Shaping a minibinder against adenylate kinase

The target, adenylate kinase from Sphingomonadaceae: MAERILVIGSPGSGKSTLARQLGARTGLPVHHLDQLYWRPGWVEPDAETWREQVSALAAGPRWIIDGTYAGTLPARLAAADKVVLLDLSPLRCFWRVIRRIIGQFGKVRPDMAEGCPERFDLGFLGYVLLFRLRTLPRVEAMLEGYSGEFVWLGNRREIADFLKDFRGP

The starting binder, 67 residues long: HRRERSPLERRLIAEFLAHMERVYERIQRNAEAGQSPEEQRADILGGYREVAAFIDRLAAELDAAAQ

Modelled complex:
Amino acid sequence: MAERILVIGSPGSGKSTLARQLGARTGLPVHHLDQLYWRPGWVEPDAETWREQVSALAAGPRWIIDGTYAGTLPARLAAADKVVLLDLSPLRCFWRVIRRIIGQFGKVRPDMAEGCPERFDLGFLGYVLLFRLRTLPRVEAMLEGYSGEFVWLGNRREIADFLKDFRGP
Amino acid sequence: HRRERSPLERRLIAEFLAHMERVYERIQRNAEAGQSPEEQRADILGGYREVAAFIDRLAAELDAAAQ
């Protein structure tokens, strides 16, 4: 039975949902890197501090870590005994991301603009759209040295089948 | 390898990038020309809705190409 599971993929691929579902089935603690990465006010952490934080998480005995963050991936791969990669269509991932952003704008908050500036985040959108072309090859290169269990899930049916059979033989 | 990168997918991604860049540049120009915070927020939301509509228009074509 896997005790240290990485869940990686594009924003909008469903990796957070899958990680929570695996946590419920295994009893493993779930860490969502997106929740740990951003400091208050959407401030990015110092790169060395972030790397140390991720390394400390990976040093634990039992975990599910949700998040790609390719620059910190080697430490997680060295500790993981199972990697689950969600490689869904970039356009579908992008659509889910956009729908979520628009939905958050639809909330009624009269003074929202003053305390939480809205922006058209071209950099983030580009990252999602280009994940398969730019980020995924980096991840694949890092996986060449990985010897643990590896699962590549390319669509929603494969995700559902994976969950159905997770506690398999 | 289990995955392939379609030439059609590459072209569609390039079109999206170009479209998003045009939306971004328009939003920046409007902000530089002087907008209230409310106007800026509406312009940004409008930009995301434009991108969403563009995706919706092309999603059926991509699904048809896939099968």
């Amino acid at each position: 039975m896997a005790e240290r599971i990485l869940v990686i993929g594009s924003p909008g691929s469903g990796k957070s949902t899958l990680a929570r579902q695996l946590g419920a089935r295994t009893g493993l603690p779930v860490h969502h890197l997106d929740q740990l990465y951003w400091r208050p006010g959407w401030v990015e952490p110092d790169a060395e501090t972030w790397r140390e934080q991720v390394s400390a998480l990976a040093a634990g005995p039992r975990w599910i870590i949700d998040g790609t963050y390719a620059g910190t991936l080697p430490a997680r791969l060295a500790a993981a005994d199972k990697v689950v990669l969600l490689d869904l269509s970039p356009l579908r991932c992008f659509w889910r991301v956009i729908r979520r952003i628009i939905g958050q704008f639809g909330k009624v908050r009269p003074d929202m603009a003053e305390g939480c500036p809205e922006r058209f985040d071209l950099g983030f959108l580009g990252y999602v759209l280009l994940f398969r072309l730019r980020t995924l090859p980096r991840v694949e290169a890092m996986l060449e040295g990985y010897s643990g269990e590896f699962v590549w899930l390319g669509n929603r049916r494969e995700i559902a089948d994976f969950l159905k059979d997770f506690r398999g033989p | 390898h289990r995955r392939e990168r379609s030439p059609l997918e590459r072209r569609l991604i390039a079109e999206f990038l170009a479209h998003m860049e045009r939306v971004y540049e328009r939003i920046q120009r409007n902000a530089e020309a002087g907008q209230s915070p409310e106007e800026q927020r509406a312009d940004i939301l409008g930009g995301y809705r434009e991108v969403a509509a563009f995706i919706d228009r092309l999603a059926a074509e991509l699904d048809a190409a896939a099968q």

The site is largely hydrophobic. It spans the target's helical residues L91, F94, W95, I98, L122 and L129 and its loop residues F105 and F120, along with the charged R92 and R132. The binder meets it with two helices and an N-terminal loop. None of these binders has been made or tested, so all structures and outcomes are predictions. Each variant is built on the running best, initially the starting binder, and compared with it.

Binder Y48, in helix 2, lies against target I98, I101, I102, F105, F120 and L125 and hydrogen-bonds to the backbone of R119 and D121. Would Y48F disrupt binding?

Result: Yes, predicted binding is severely disrupted, and the variant cannot be placed reliably on the target. Phenylalanine lacks only the hydroxyl, which suggests that the hydrogen bonds anchor the binder.

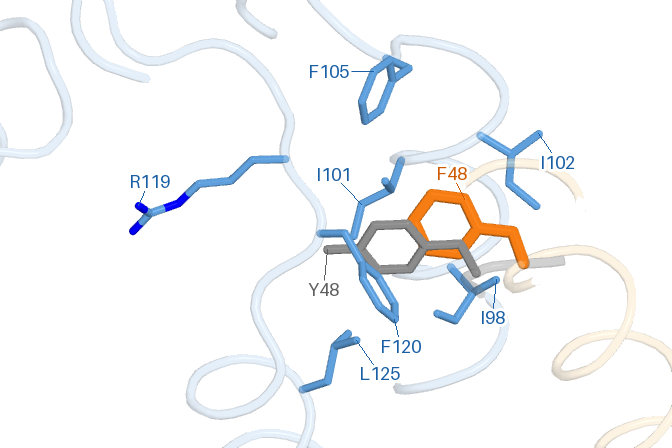
Y48F with target I98, F105, R119, F120 and neighbors; close-ups show the old side chain in gray, the new in orange and target residues in blue. Here and below, any dashes link polar atoms that lie close in one sampled model; the text counts only contacts that most of the models share.

Binder I44, a turn earlier, touches target F105, R119 and F120. What does I44E do to the interaction?

Result: It greatly loosens the modelled interaction, leaving no dependable pose. Burying a carboxylate between aromatic rings probably costs too much, even with an arginine nearby.

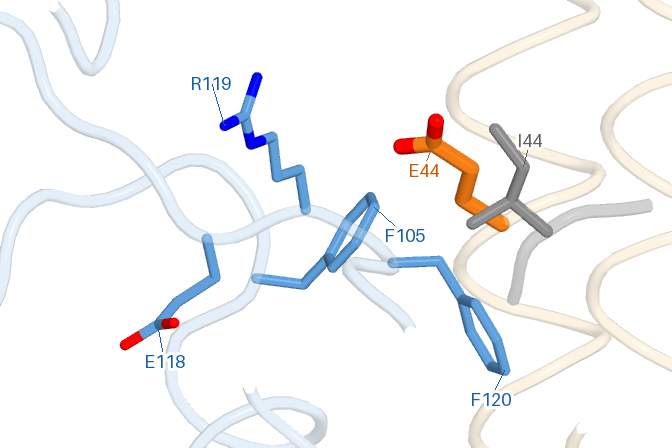
I44E with target F105, E118, R119 and F120.

Binder A59, late in helix 2, makes no consistent target contact. In which direction, if any, does A59L move binding?

Result: Upward; predicted binding improves, and A59L enters the running best. The leucine reaches target L91, R92 and W95, apparently filling space that alanine leaves empty. Binder I13 and I55 also pick up target L91, although binder R5 loses its hydrogen bond to target R132 and its contact with L133.

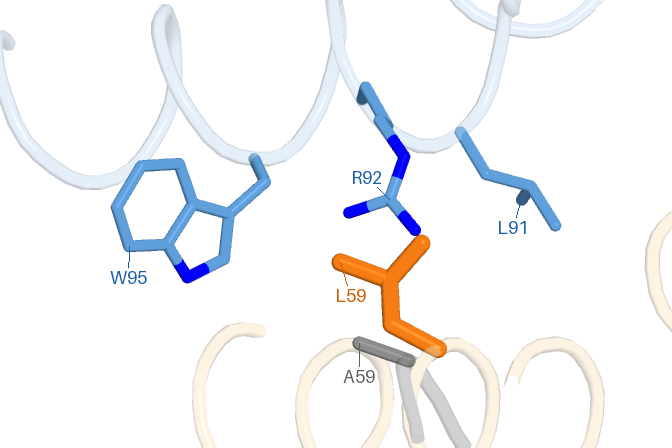
A59L with target L91, R92 and W95.

Binder L17, in helix 1, rests on target L129 and L130, while binder L62, in helix 2, grazes target L91. True or false: L17F+L62I would cost some binding?

Result: False; predicted binding is retained, and the running best stays. Both new side chains keep the old partners, and binder R5 regains target L133. These positions seem to accept other hydrophobic shapes.

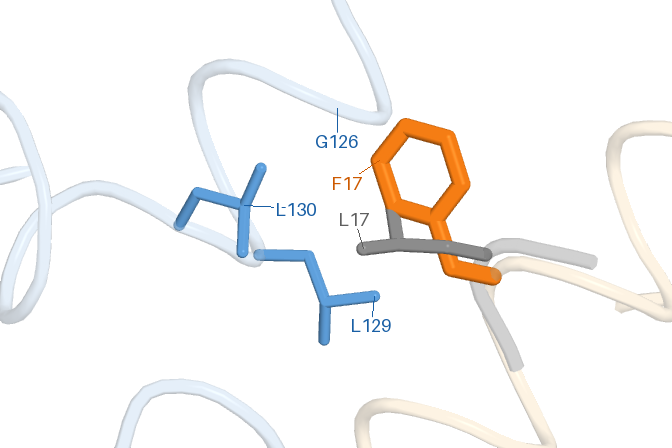
L17F with target G126, L129 and L130.

With A59L in place, binder Y48 still sits among target I98, F105, F120 and their neighbors, bonded to the backbone of R119 and D121. Would Y48F disrupt binding in this setting?

Result: Yes, predicted binding falls steeply. The ring keeps most of its hydrophobic partners but loses the hydrogen bonds and its packing against target R119 and L125. Binder I44 also leaves target F120, while binder E9 gains a salt bridge to target R132. The ring alone seems unable to make up for the hydroxyl.

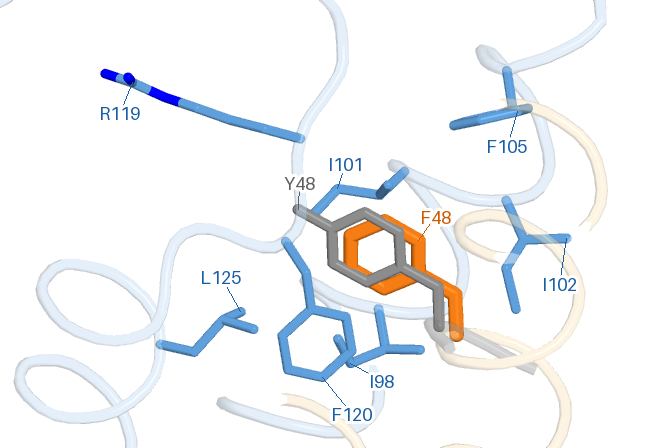
Y48F with target I98, I101, I102, F105, R119, F120 and L125.

Binder R2, in the N-terminal loop, leans on target W152, and binder Y48 occupies its pocket beside target F120. What does R2V+Y48D do to the interaction?

Result: It loosens the predicted interaction drastically, and no trustworthy pose emerges. The mutations are not separated, but Y48D is the likelier cause, since aspartate removes the ring and brings a charge into a hydrophobic pocket.

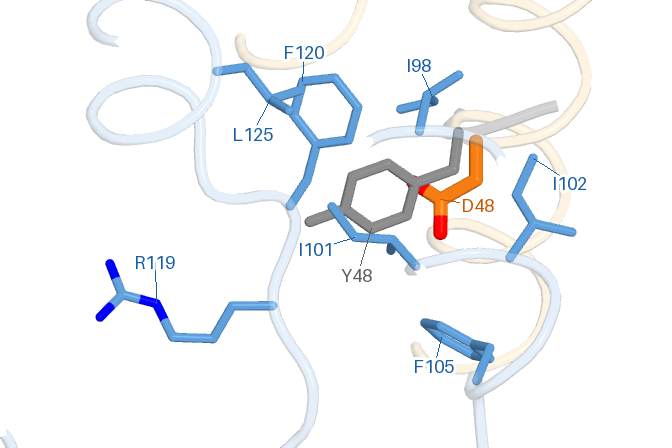
Y48D, overlaid on the earlier design's pose, with target I98, F105, F120 and neighbors.

Binder R5, in the loop, lies against target R132, putting like charges close together. Binder E21, in helix 1, only brushes target L122. Which way, if at all, does binding move for R5L+E21V?

Result: Upward; computed binding improves, and both mutations join the running best. L5 nestles against target P90, R132 and L133, and V21 settles onto target L122. Relief of repulsion and better hydrophobic packing may both contribute, but neither mutation can be credited alone.

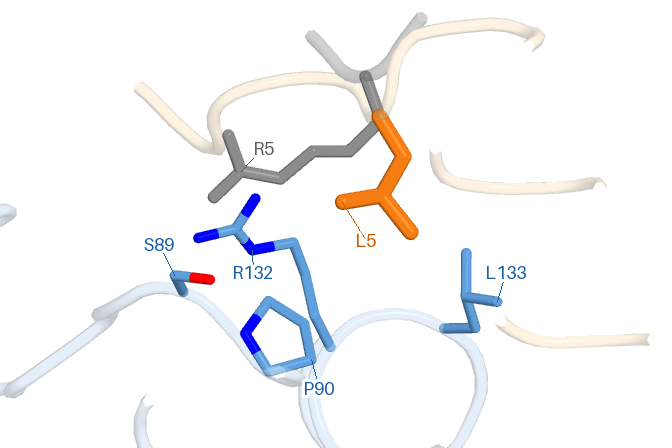
R5L with target S89, P90, R132 and L133.

In binder helix 1, Y24 touches target F120 and L122, and binder I27 also meets F120. True or false: Y24F+I27P would cost some binding?

Result: True, and the predicted loss is large. F24 keeps only target F120, and P27 has no lasting contact. Binder R2, L17 and V23 lose target W152, L130 and F120, respectively. Proline lacks the backbone NH that a helix uses and may distort this one, though Y24F could share the blame.

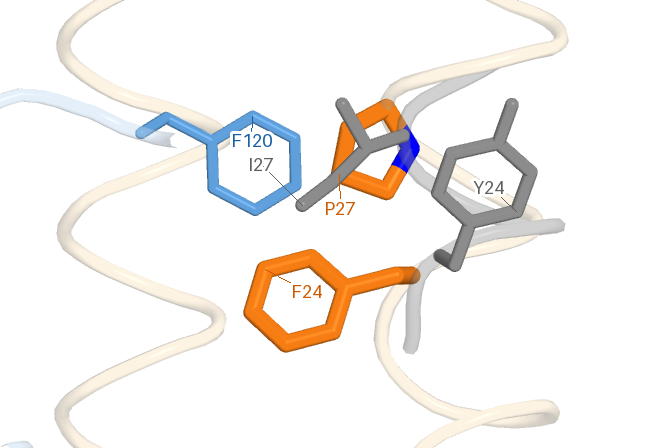
Y24F+I27P with target F120, the old binder overlaid on the new pose.

Binder L5 now contacts target P90, R132 and L133. Would L5W disrupt binding?

Result: Yes, predicted binding weakens. Tryptophan touches the same residues, while binder R2 loses target P137 and binder L17 loses target L130. The bulkier ring may nudge other parts of the binder away without finding new partners.

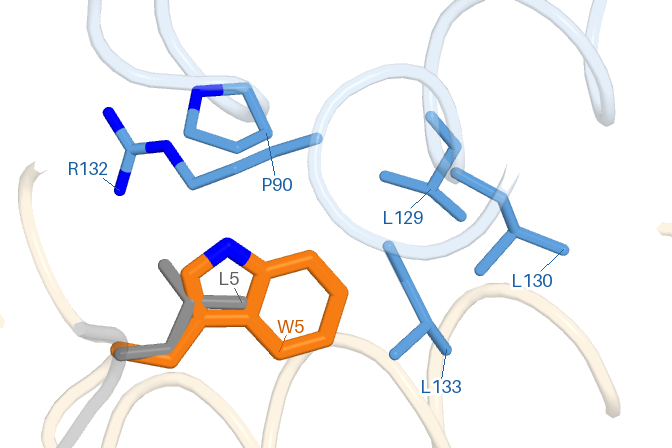
L5W with target P90, L129, L130, R132 and L133.

Binder L59 sits against target L91, R92 and W95. What does L59K do to the interaction?

Result: It loosens the modelled interaction. Lysine finds no stable partner, and gains elsewhere, including a salt bridge from binder R41 to target E118, do not compensate. A positive charge probably suits this patch poorly, given its hydrophobic surface and the target's R92.

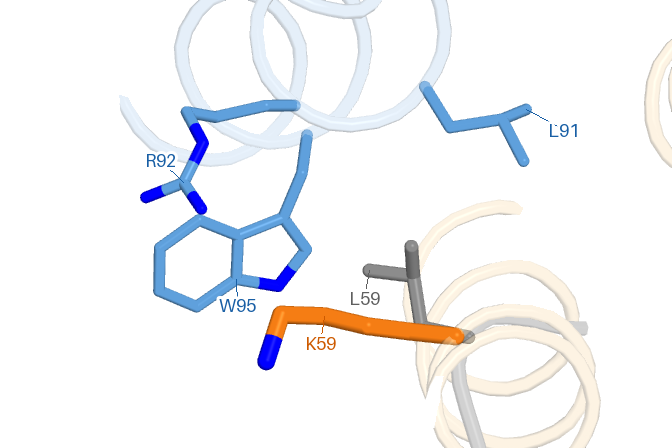
L59K with target L91, R92 and W95.

In helix 1, binder R10 skims target L133, and binder Y24 lies on target F120 and L122. In which direction, if any, does R10E+Y24F shift binding?

Result: Downward; predicted binding deteriorates. E10 has no regular contact, but F24 keeps both partners and binder R41 gains target F105, so the contacts do not readily explain the drop. Both variants containing Y24F fare poorly, yet neither isolates it.

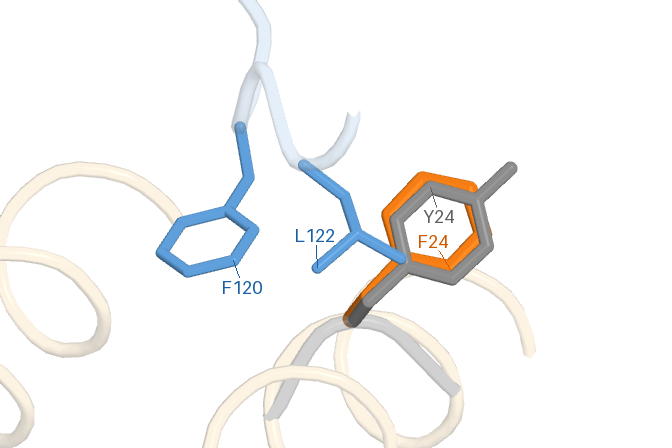
Y24F with target F120 and L122.

Binder M20, midway along helix 1, reaches target F94 and L125. True or false: M20A would cost some binding?

Result: True, some predicted binding is lost. Alanine gives up both contacts and only grazes target F120 and L122. Methionine's length probably fills a space between the proteins that a methyl group cannot.

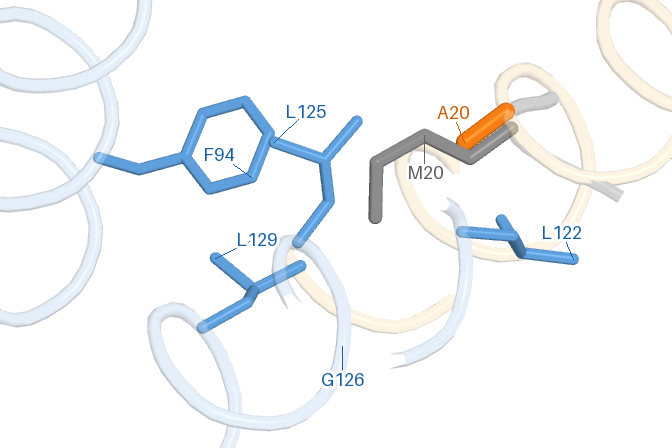
M20A with target F94, L122, L125, G126 and L129.

Binder F16, a turn earlier, presses on target F94 and L129. Would F16L disrupt binding?

Result: No, it enhances predicted binding, and F16L joins the running best. Leucine keeps both partners, while binder L12 gains target L91 and binder R49 gains target I102. The smaller side chain may let both helices seat more snugly.

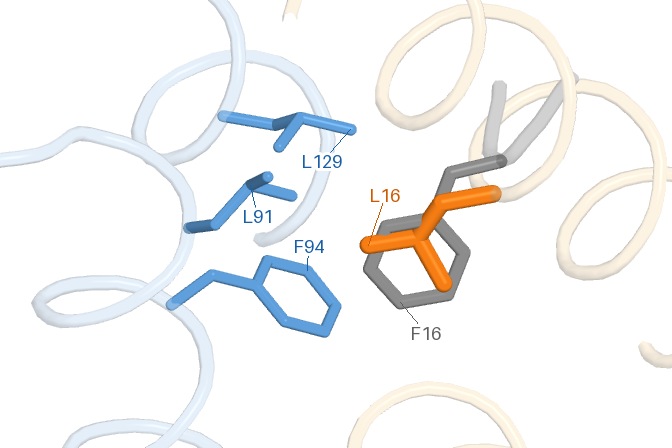
F16L with target L91, F94 and L129.

Binder H1, at the start of the loop, rests on target W152. What does H1M do to the interaction?

Result: Nothing notable; the predicted interaction holds, and the running best keeps H1. Methionine lightly touches target E140 and W152, and binder D56 gains a salt bridge to target R99. The terminal side chain seems to matter little.

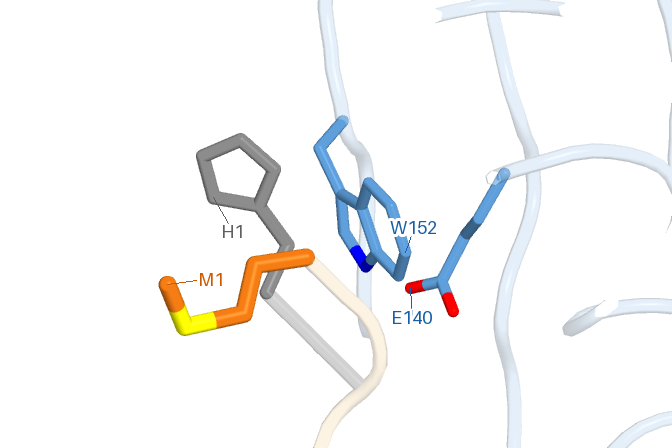
H1M with target E140 and W152.

Binder E4, in the loop, just reaches target R132, and binder D63, in helix 2, forms a salt bridge with target R92. Which way, if at all, does E4M+D63A move binding?

Result: Neither way appreciably, by prediction, and the pair is not carried forward. M4 remains in marginal contact with target R132, and A63 loses the salt bridge. That bridge may be worth little, as is common for charge pairs exposed to water.

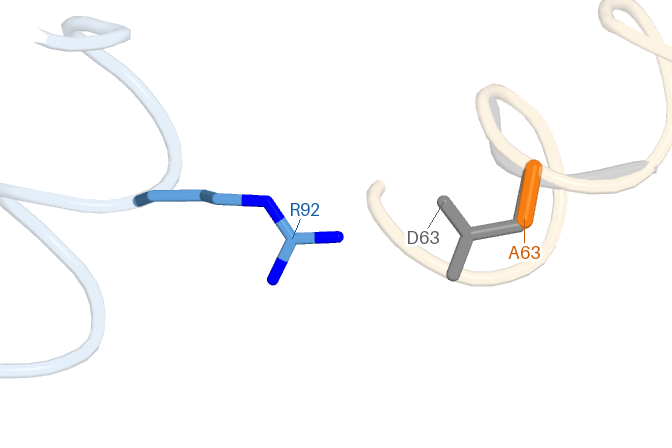
D63A with target R92.

Binder I13, in helix 1, contacts target P90, L91 and L129. True or false: I13T would cost some binding?

Result: False; computed binding is about the same, and the running best keeps I13. Threonine holds on to target L129 alone, so the other contacts appear dispensable, perhaps because other binder residues also cover target P90 and L91.

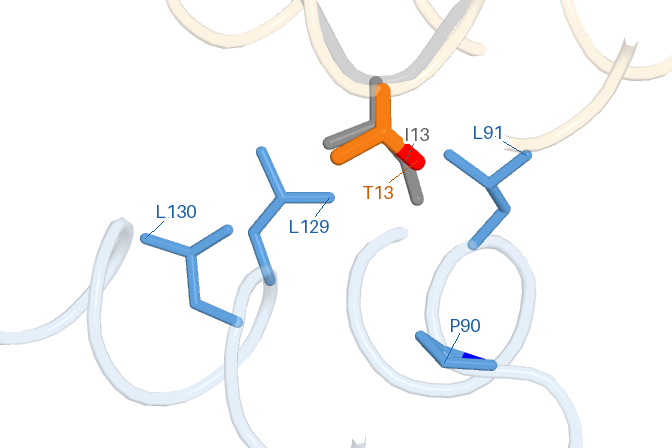
I13T with target P90, L91, L129 and L130.

Binder R57, in helix 2, has no persistent contact with the target. Would R57Q disrupt binding?

Result: No, predicted binding looks undisturbed, and the running best is unchanged. Glutamine does not engage the target either, which probably explains the indifference.

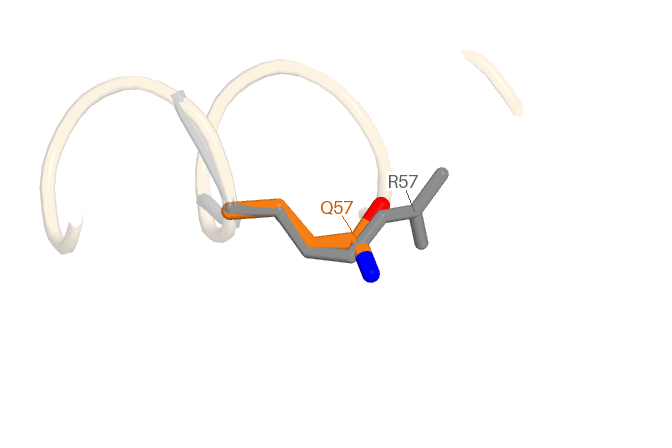
R57Q, with no target residue near enough to draw.

The best design overall carries R5L+F16L+E21V+A59L. Its interface is modelled with confidence, and its predicted binding ranks far above the starting binder's.

Its sequence: HRRELSPLERRLIAELLAHMVRVYERIQRNAEAGQSPEEQRADILGGYREVAAFIDRLLAELDAAAQ

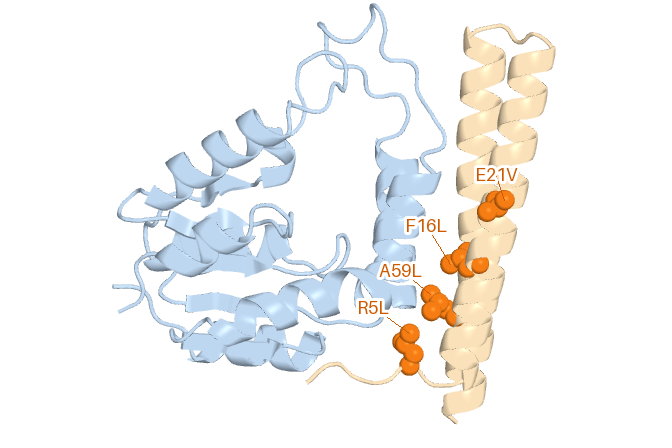
The final complex, with the target in pale blue, the binder in pale orange and the side chains of R5L+F16L+E21V+A59L as orange spheres.

The predictions favor a broad hydrophobic face with a precise polar anchor. That anchor is tyrosine at binder position 48, its ring among target I98, I101, I102, F105 and F120 and its hydroxyl within reach of the backbone of R119 and D121. Around it, they favor isoleucine at binder position 44 against target F105 and F120, a long nonpolar side chain such as methionine at 20 for target F94 and L125, and leucine at 59 for target L91 and W95. Fit appears to count for more than bulk, since leucine beats phenylalanine at binder position 16 and tryptophan at 5. Valine at 21 is favored together with leucine at 5, and binder Y24 and I27 are best left against target F120.

The predictions argue against removing the hydroxyl of binder Y48, putting charges at 44, 48 or 59, shrinking 20 to alanine and, probably, placing proline in helix 1. Binder positions 1, 4, 13, 17, 57, 62 and 63 tolerate the mutations tried and appear to offer the most freedom.